User: What surface does this nanobody cover on its target, a cupin-superfamily mannose-6-phosphate isomerase from Actinomycetes?

Target: MSMLSPGYGDTVVVRAAEAEKLGVPPNTMRLIADGDVTSHALGTHLISLGPGTDGAPPHHHDRSSELFFVVDGSVDLLCGEELVTAERHDVVIVPPRTPHAFGASAGRTAELLVVVAPGVERFPYFRGLFELATGTGSLEQVLEIGRRCDTFIADASGWQALRAASREERR

Starting nanobody: EVQLVESGGGLVQPGRSLTLSCAASGFTDGILLMGWYRQAPGKQRELVAAIAAALIAYADSVKGRFTISRDNAKNSIYLQMNSLRPEDTALYYCAAASTKDVAVYWGQGTQVTVSS

The two are predicted to dock like this:
């Protein structure tokens, strides 16, 4: 299929000041463009993490690859069964059906641009996480929304052990 | 066995600060939320501050005064409480939502009392 085929939508421009924001510093999300506004070509959001804090717990996506571009700082990522540490300007691309998790490296902050492709809508899940945090949503509801948003919690029980081992190696 | 143990409560004068700590043990991966909740006598338990995945939320009444943080190396979360007021007097609970069990776990609580 040609990238110039009839039926593609218009150019999407999202101004940083107008993008929906969730959370408060140092742990925030900026919801930039969900899949529906790009005809499901991609979705993108920005994540900021405070020092050493976890981001997403272990999970996988069945339809989308997920790209992490490290805008600043340092992030630990679970990729399948291995931990990878990525630094400023590194890229990690996680294919579908690959368990992954992430968090800011010990003693470091992280800022990540995340792109999902194809763009299955994900923003309802992020809003659900915020509702869970504020007590206006239930755990069961958030997990159901996650499944509709191509997000499936994985039982990668070794993630925190890998994080701890990574901290020891960084002495 | 999943356990959450709070500490750091006490009696303080208005305007002072306290730091609460919560140590978590026995969790396998899949913790979606950890946070602080409080219950004053005769009131319902309410959110104070929580971290859900990559997001932090605060109750409006504590924004700008309280700060939640997490230290994954110590498997702990903290609540820095500044500019304490008498209305902050409550039993403060740590909570964690486990996706593996699809359950929310609670600690036993630590008392914070703010008075002259």
């Amino acid at each position: 299929m040609s990238m110039l085929s009839p039926g593609y939508g218009d150019t999407v421009v999202v101004r940083a000041a107008e993008a929906e924001k969730l959370g408060v510093p140092p742990n925030t999300m900026r919801l930039i463009a969900d899949g529906d506004v790009t005809s499901h070509a991609l979705g993108t959001h920005l994540i900021s993490l405070g020092p050493g804090t976890d981001g997403a717990p272990p999970h996988h996506h069945d339809r989308s690859s997920e790209l992490f571009f490290v805008v600043d700082g340092s992030v630990d990522l679970l990729c399948g069964e291995e931990l990878v540490t990525a630094e400023r300007h590194d890229v990690v691309i996680v294919p579908p059906r690959t368990p992954h998790a992430f968090g800011a490296s010990a003693g470091r902050t992280a800022e990540l641009l995340v792109v999902v492709a194809p763009g299955v809508e994900r923003f309802p899940y992020f809003r659900g996480l915020f509702e869970l945090a504020t007590g206006t949503g239930s755990l069961e509801q958030v997990l159901e929304i996650g499944r509709r948003c191509d997000t499936f919690i994985a039982d990668a029980s070794g993630w925190q052990a890998l994080r701890a081992a990574s901290r020891e190696e960084r002495r | 066995e999943v356990q959450l143990v709070e500490s750091g409560g006490g009696l303080v004068q208005p305007g002072r600060s306290l730091t609460l700590s919560c140590a978590a043990s026995g969790f396998t991966d899949g913790i979606l939320l950890m946070g602080w909740y409080r219950q004053a006598p005769g009131k319902q338990r309410e959110l104070v501050a929580a971290i859900a995945a990559a997001l932090i939320a605060y109750a409006d009444s504590v924004k700008g005064r309280f700060t939640i943080s997490r230290d994954n190396a110590k498997n702990s979360i903290y609540l820095q409480m500044n500019s304490l007021r008498p209305e902050d007097t409550a039993l403060y609970y740590c909570a964690a939502a486990s996706t593996k069990d699809v359950a929310v776990y609670w600690g036993q609580g630590t008392q914070v009392t703010v008075s002259s």

Reply: It covers helices in the target's C-terminal portion and neighbouring strands and loops. All structures and outcomes here come from computational prediction, not measurement. Numbering is sequential along each chain.

User: What about A to F at binder position 54 with I to W at 56, in CDR2?

Reply: A54 touches target G55, while I56 touches P26 and forms backbone hydrogen bonds with V24 and N27. The pair is predicted to be neutral, so the starting design remains the parent, the best so far. F54 adds target M29, I47 and A56, but W56 loses those bonds, so gain and loss may cancel.

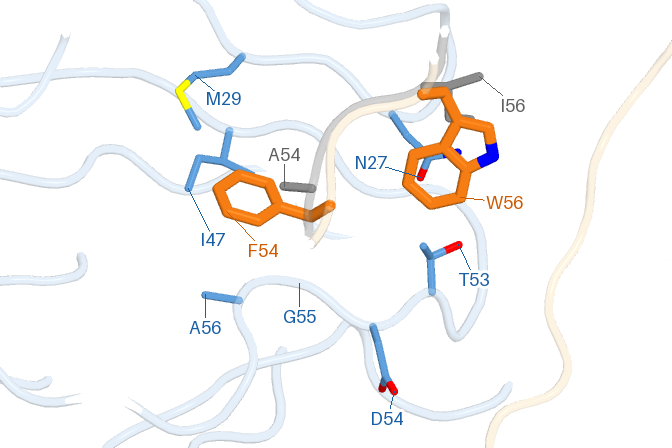
Positions 54 (A to F) and 56 (I to W) near target N27 and M29, with old side chains gray, new ones orange and target residues blue. Each close-up shows one of several predicted models, with close polar atoms joined by dashes; the text goes by what most predictions agree on, which may be fewer bonds.

User: And L to F at position 33, in CDR1?

Reply: L33 rests on target L132 and A133. This variant is predicted to bind more weakly. F33 keeps only L132, and binder I56 loses its bond to target V24, suggesting that the ring shifts the fit.

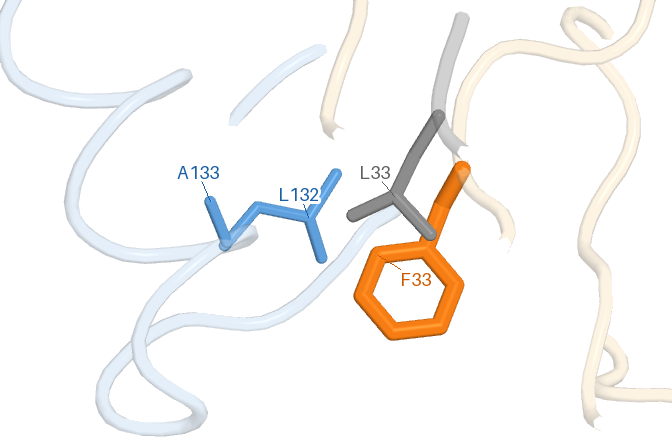
L to F at position 33, beside target L132 and A133.

User: A to W at position 52, in CDR2?

Reply: A52 sits against target A133. The predicted effect is strongly negative. No reliable binding arrangement emerges, probably because tryptophan cannot fit so close to the helix.

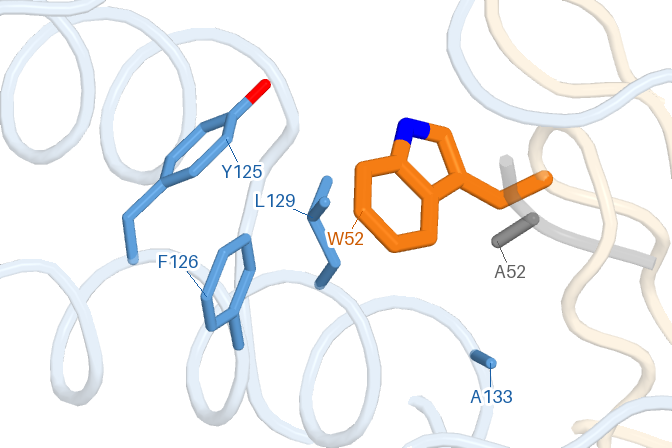
A to W at position 52, with target L129 and A133.

User: A to M at position 97, in CDR3?

Reply: A97 contacts target L139. The modelled interaction gets stronger, and this variant becomes the parent. M97 reaches both L132 and L139, so its longer, flexible side chain likely fills hydrophobic space between them.

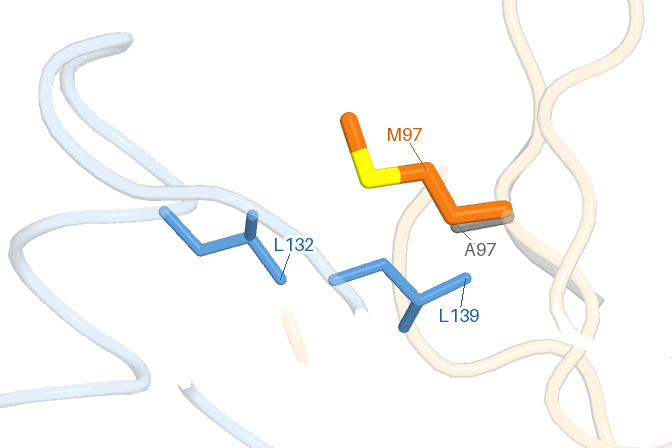
A to M at position 97, with target L132 and L139.

User: D to G at position 29 with I to P at 31, in CDR1?

Reply: D29 lies against target A156, S157 and W159 and hydrogen-bonds to the backbone from G158 to Q160; I31 grazes P57. Together the substitutions are expected to hurt. G29 only brushes target D155, and P31 has no lasting contact. The lost bonds may be responsible, though proline could also distort the loop.

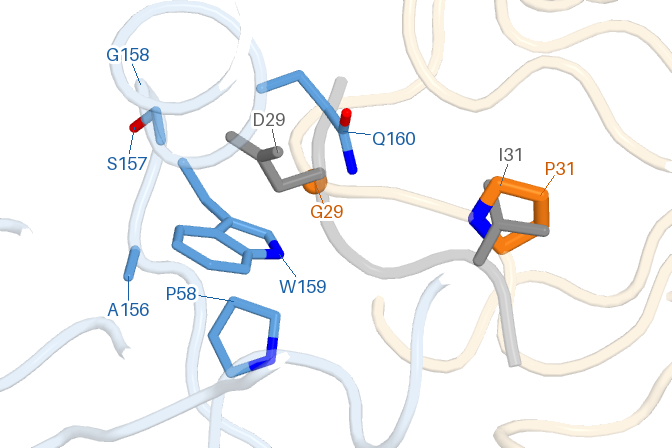
Positions 29 (D to G) and 31 (I to P), with target A156 through Q160.

User: L to Y at position 32, in CDR1, with I to L at 56?

Reply: L32 meets target P57, L129 and L132, while I56 bonds to the backbone of V24 and N27. Predicted binding is much weaker. Y32 adds target L139, V142 and a hydrogen bond to Y125, but L56 loses the backbone pairing. Crowding by tyrosine or that lost pairing could outweigh the additions.

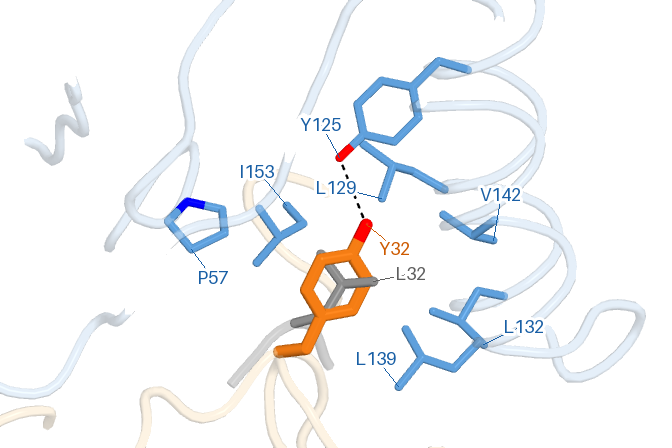
L to Y at position 32, among target Y125, L129 and L139.

User: L to E at position 32?

Reply: L32 lies among target P57, L129 and L132, all nonpolar. The substitution is predicted to be severely deleterious. The nanobody cannot be placed with confidence, plausibly because burying a charge there is costly.

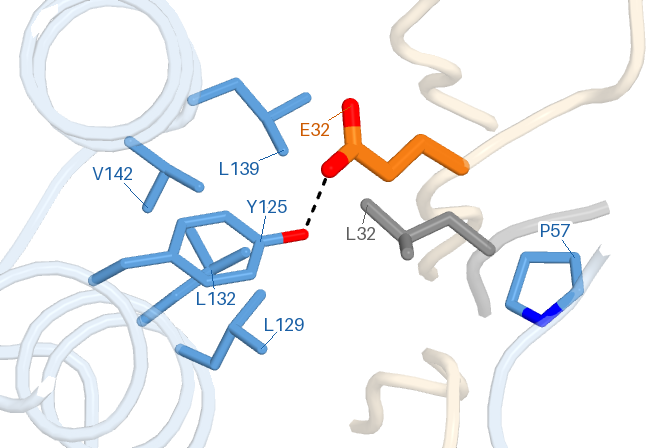
L to E at position 32, with target P57, L129 and L132.

User: D to M at position 29 with A to M at 57, in CDR2?

Reply: D29 bonds to the target backbone around W159, and A57 touches A133 and T134. The modelled interaction weakens. M29 touches target D155 and A156 without hydrogen bonds. M57 meets F130 and A133, while binder A50 and A52 lose A133. Either the missing bonds or the added bulk could explain it.

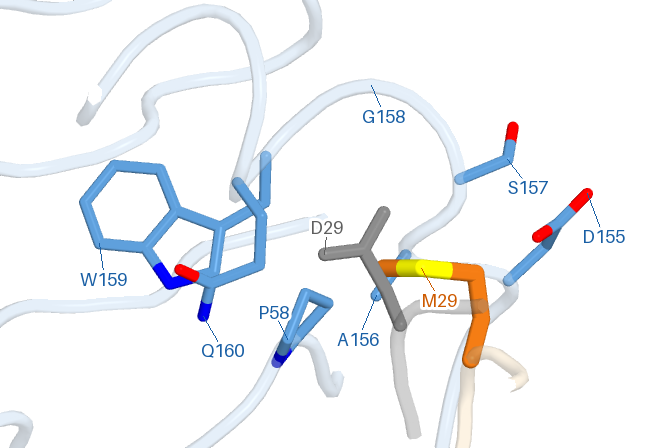
D to M at position 29, with target D155, A156 and W159.

User: D to N at position 29 alone?

Reply: D29 lies along target A156 to Q160. The predicted effect is negative. N29 holds no stable contact despite its similar size, suggesting that the charged carboxylate is the better partner for those backbone amides.

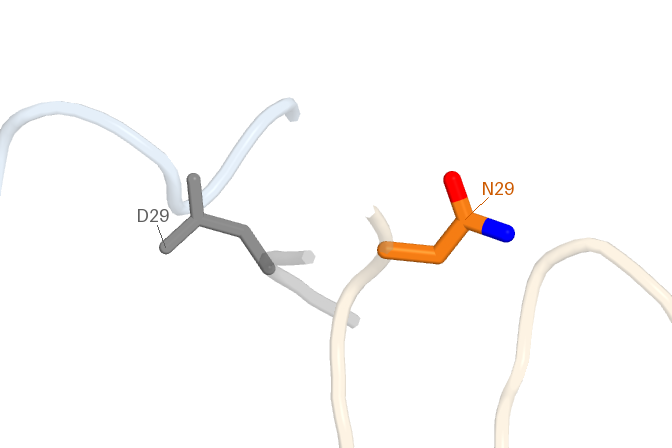
D to N at position 29, with the old binder laid onto the new pose and no target residue near enough to draw.

User: A to L at position 103, in CDR3?

Reply: A103 just grazes target L139. This substitution is expected to hurt. Leucine makes the same marginal contact, and small shifts elsewhere do not clearly explain the decline.

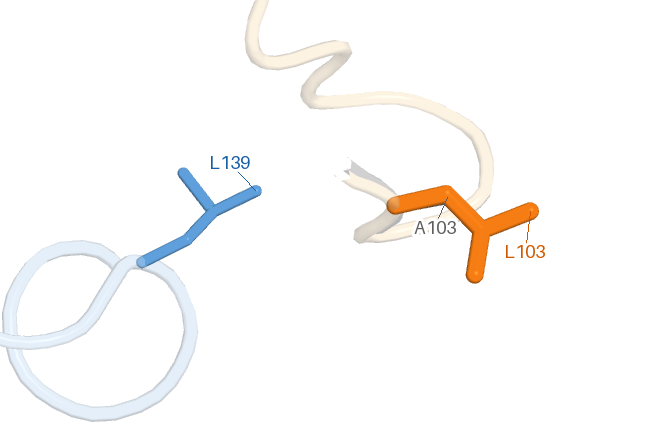
A to L at position 103, near target L139.

User: A to M at position 54?

Reply: A54 touches only target G55. The variant is predicted to bind more tightly and becomes the parent, keeping M97. M54 adds target N27, T28, M29, I47 and L49, plus a backbone hydrogen bond to N27. It seems to fill a largely hydrophobic recess that alanine leaves empty.

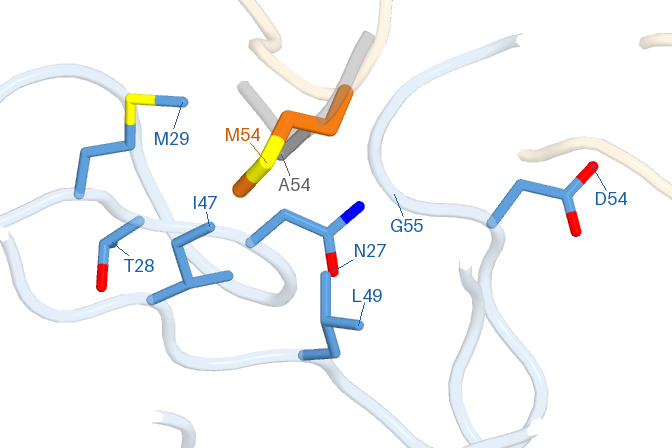
A to M at position 54, with target N27, M29, I47 and L49.

User: S to V at position 98, in CDR3?

Reply: S98 only skims target L139. The change is predicted to be neutral, so the parent stays. Valine also skims L139, probably burying too little surface to matter.

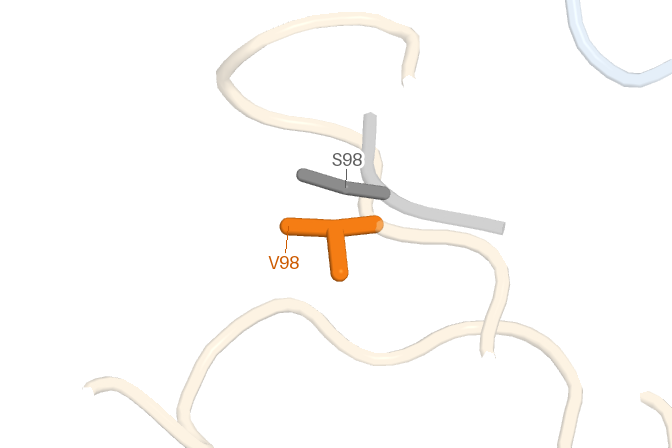
S to V at position 98, with no target residue near enough to draw.

User: G to T at position 30 with L to F at 33, in CDR1?

Reply: G30 has no persistent contact, and L33 touches target L132. The pair is predicted to be beneficial, and both substitutions join the parent. T30 meets target P57 and I153 and hydrogen-bonds to the backbone of A154 and A156; F33 still touches L132. Threonine, offering both a methyl and a hydroxyl, is a plausible contributor, but no variant isolates it.

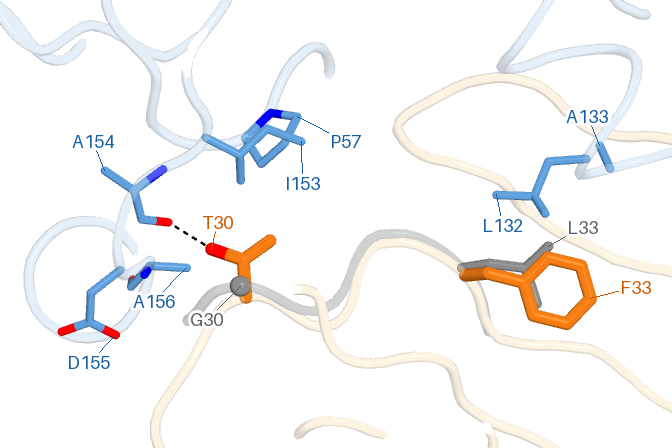
Positions 30 (G to T) and 33 (L to F), with target P57, L132 and I153.

User: L to K at position 55, in CDR2?

Reply: L55 nestles among target L22, L129 and F130. The modelled interaction gets far weaker, leaving no trustworthy arrangement. This oily patch probably cannot accommodate lysine's charge.

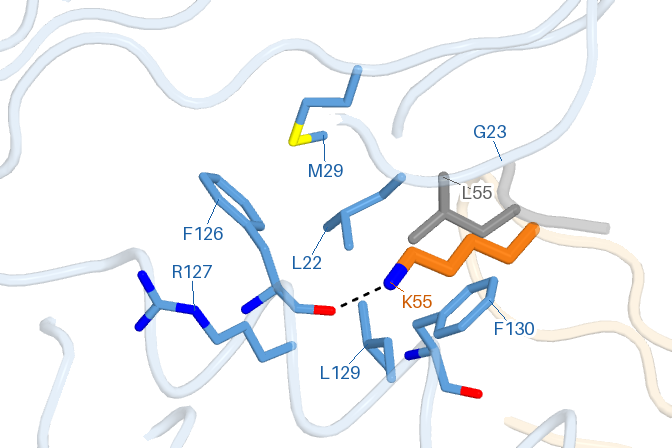
L to K at position 55, with target L22, L129 and F130.

User: A to V at position 53 with M to V at 54, in CDR2?

Reply: A53 touches target L129, and M54 reaches into the recess by I47 and L49. The predicted effect is negative. V53 adds target P57, but V54 loses I47, L49 and the bond to N27. Valine may be too short at 54 or too bulky at 53.

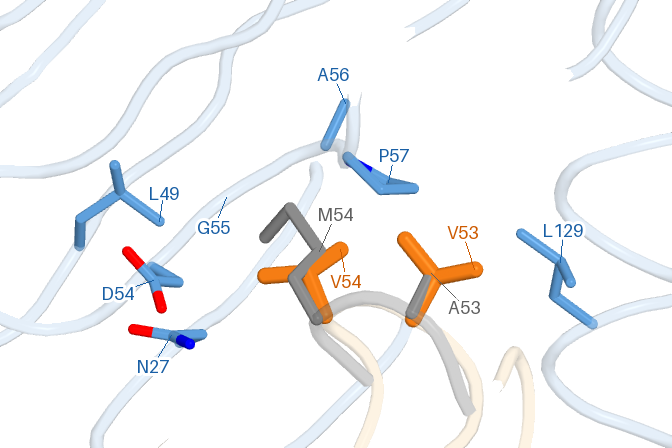
Positions 53 (A to V) and 54 (M to V), with target N27, L49 and L129.

User: F back to L at position 33, with Y to W at 58, in CDR2?

Reply: F33 contacts target L132, and Y58 contacts V24. This variant is predicted to bind more weakly. Both replacements keep the same partners, so the contacts leave the result unexplained.

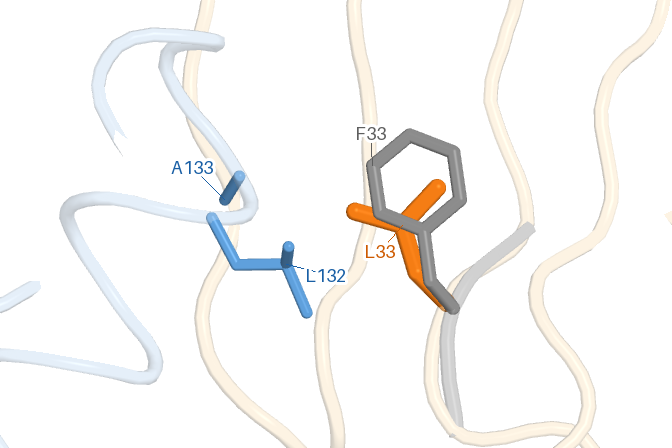
F to L at position 33, beside target L132 and A133.

User: Which design is best overall, and what does this target want?

Reply: The best carries T30, F33, M54 and M97 and is predicted to bind far more tightly than the start, with a confidently modelled interface.

Final nanobody: EVQLVESGGGLVQPGRSLTLSCAASGFTDTILFMGWYRQAPGKQRELVAAIAAMLIAYADSVKGRFTISRDNAKNSIYLQMNSLRPEDTALYYCAAMSTKDVAVYWGQGTQVTVSS

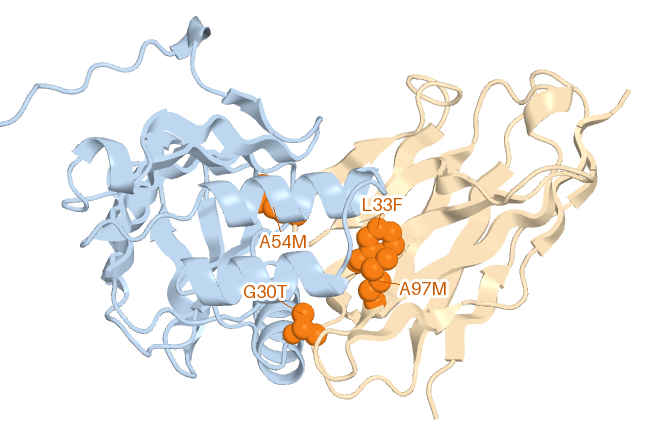
The whole final complex, with the target pale blue, the binder pale orange and side chains that differ from the start as orange spheres.

The predictions favor hydrophobic side chains with enough reach: methionine at binder position 54 for target I47 and L49, and at 97 for target L132 and L139. They favor keeping leucine at binder positions 32 and 55 and a small residue at 52, and no variant replacing I56 improves on its parent.

At the rim, they favor hydrogen bonds to the target backbone. Binder T30 supplies these and is favored together with F33, although F33 alone is expected to hurt the starting design. Aspartate is preferred at binder position 29 in an earlier parent, though it is not among the final contacts.

Above all, the predictions argue against charge at binder positions 32 and 55 and bulk at 52.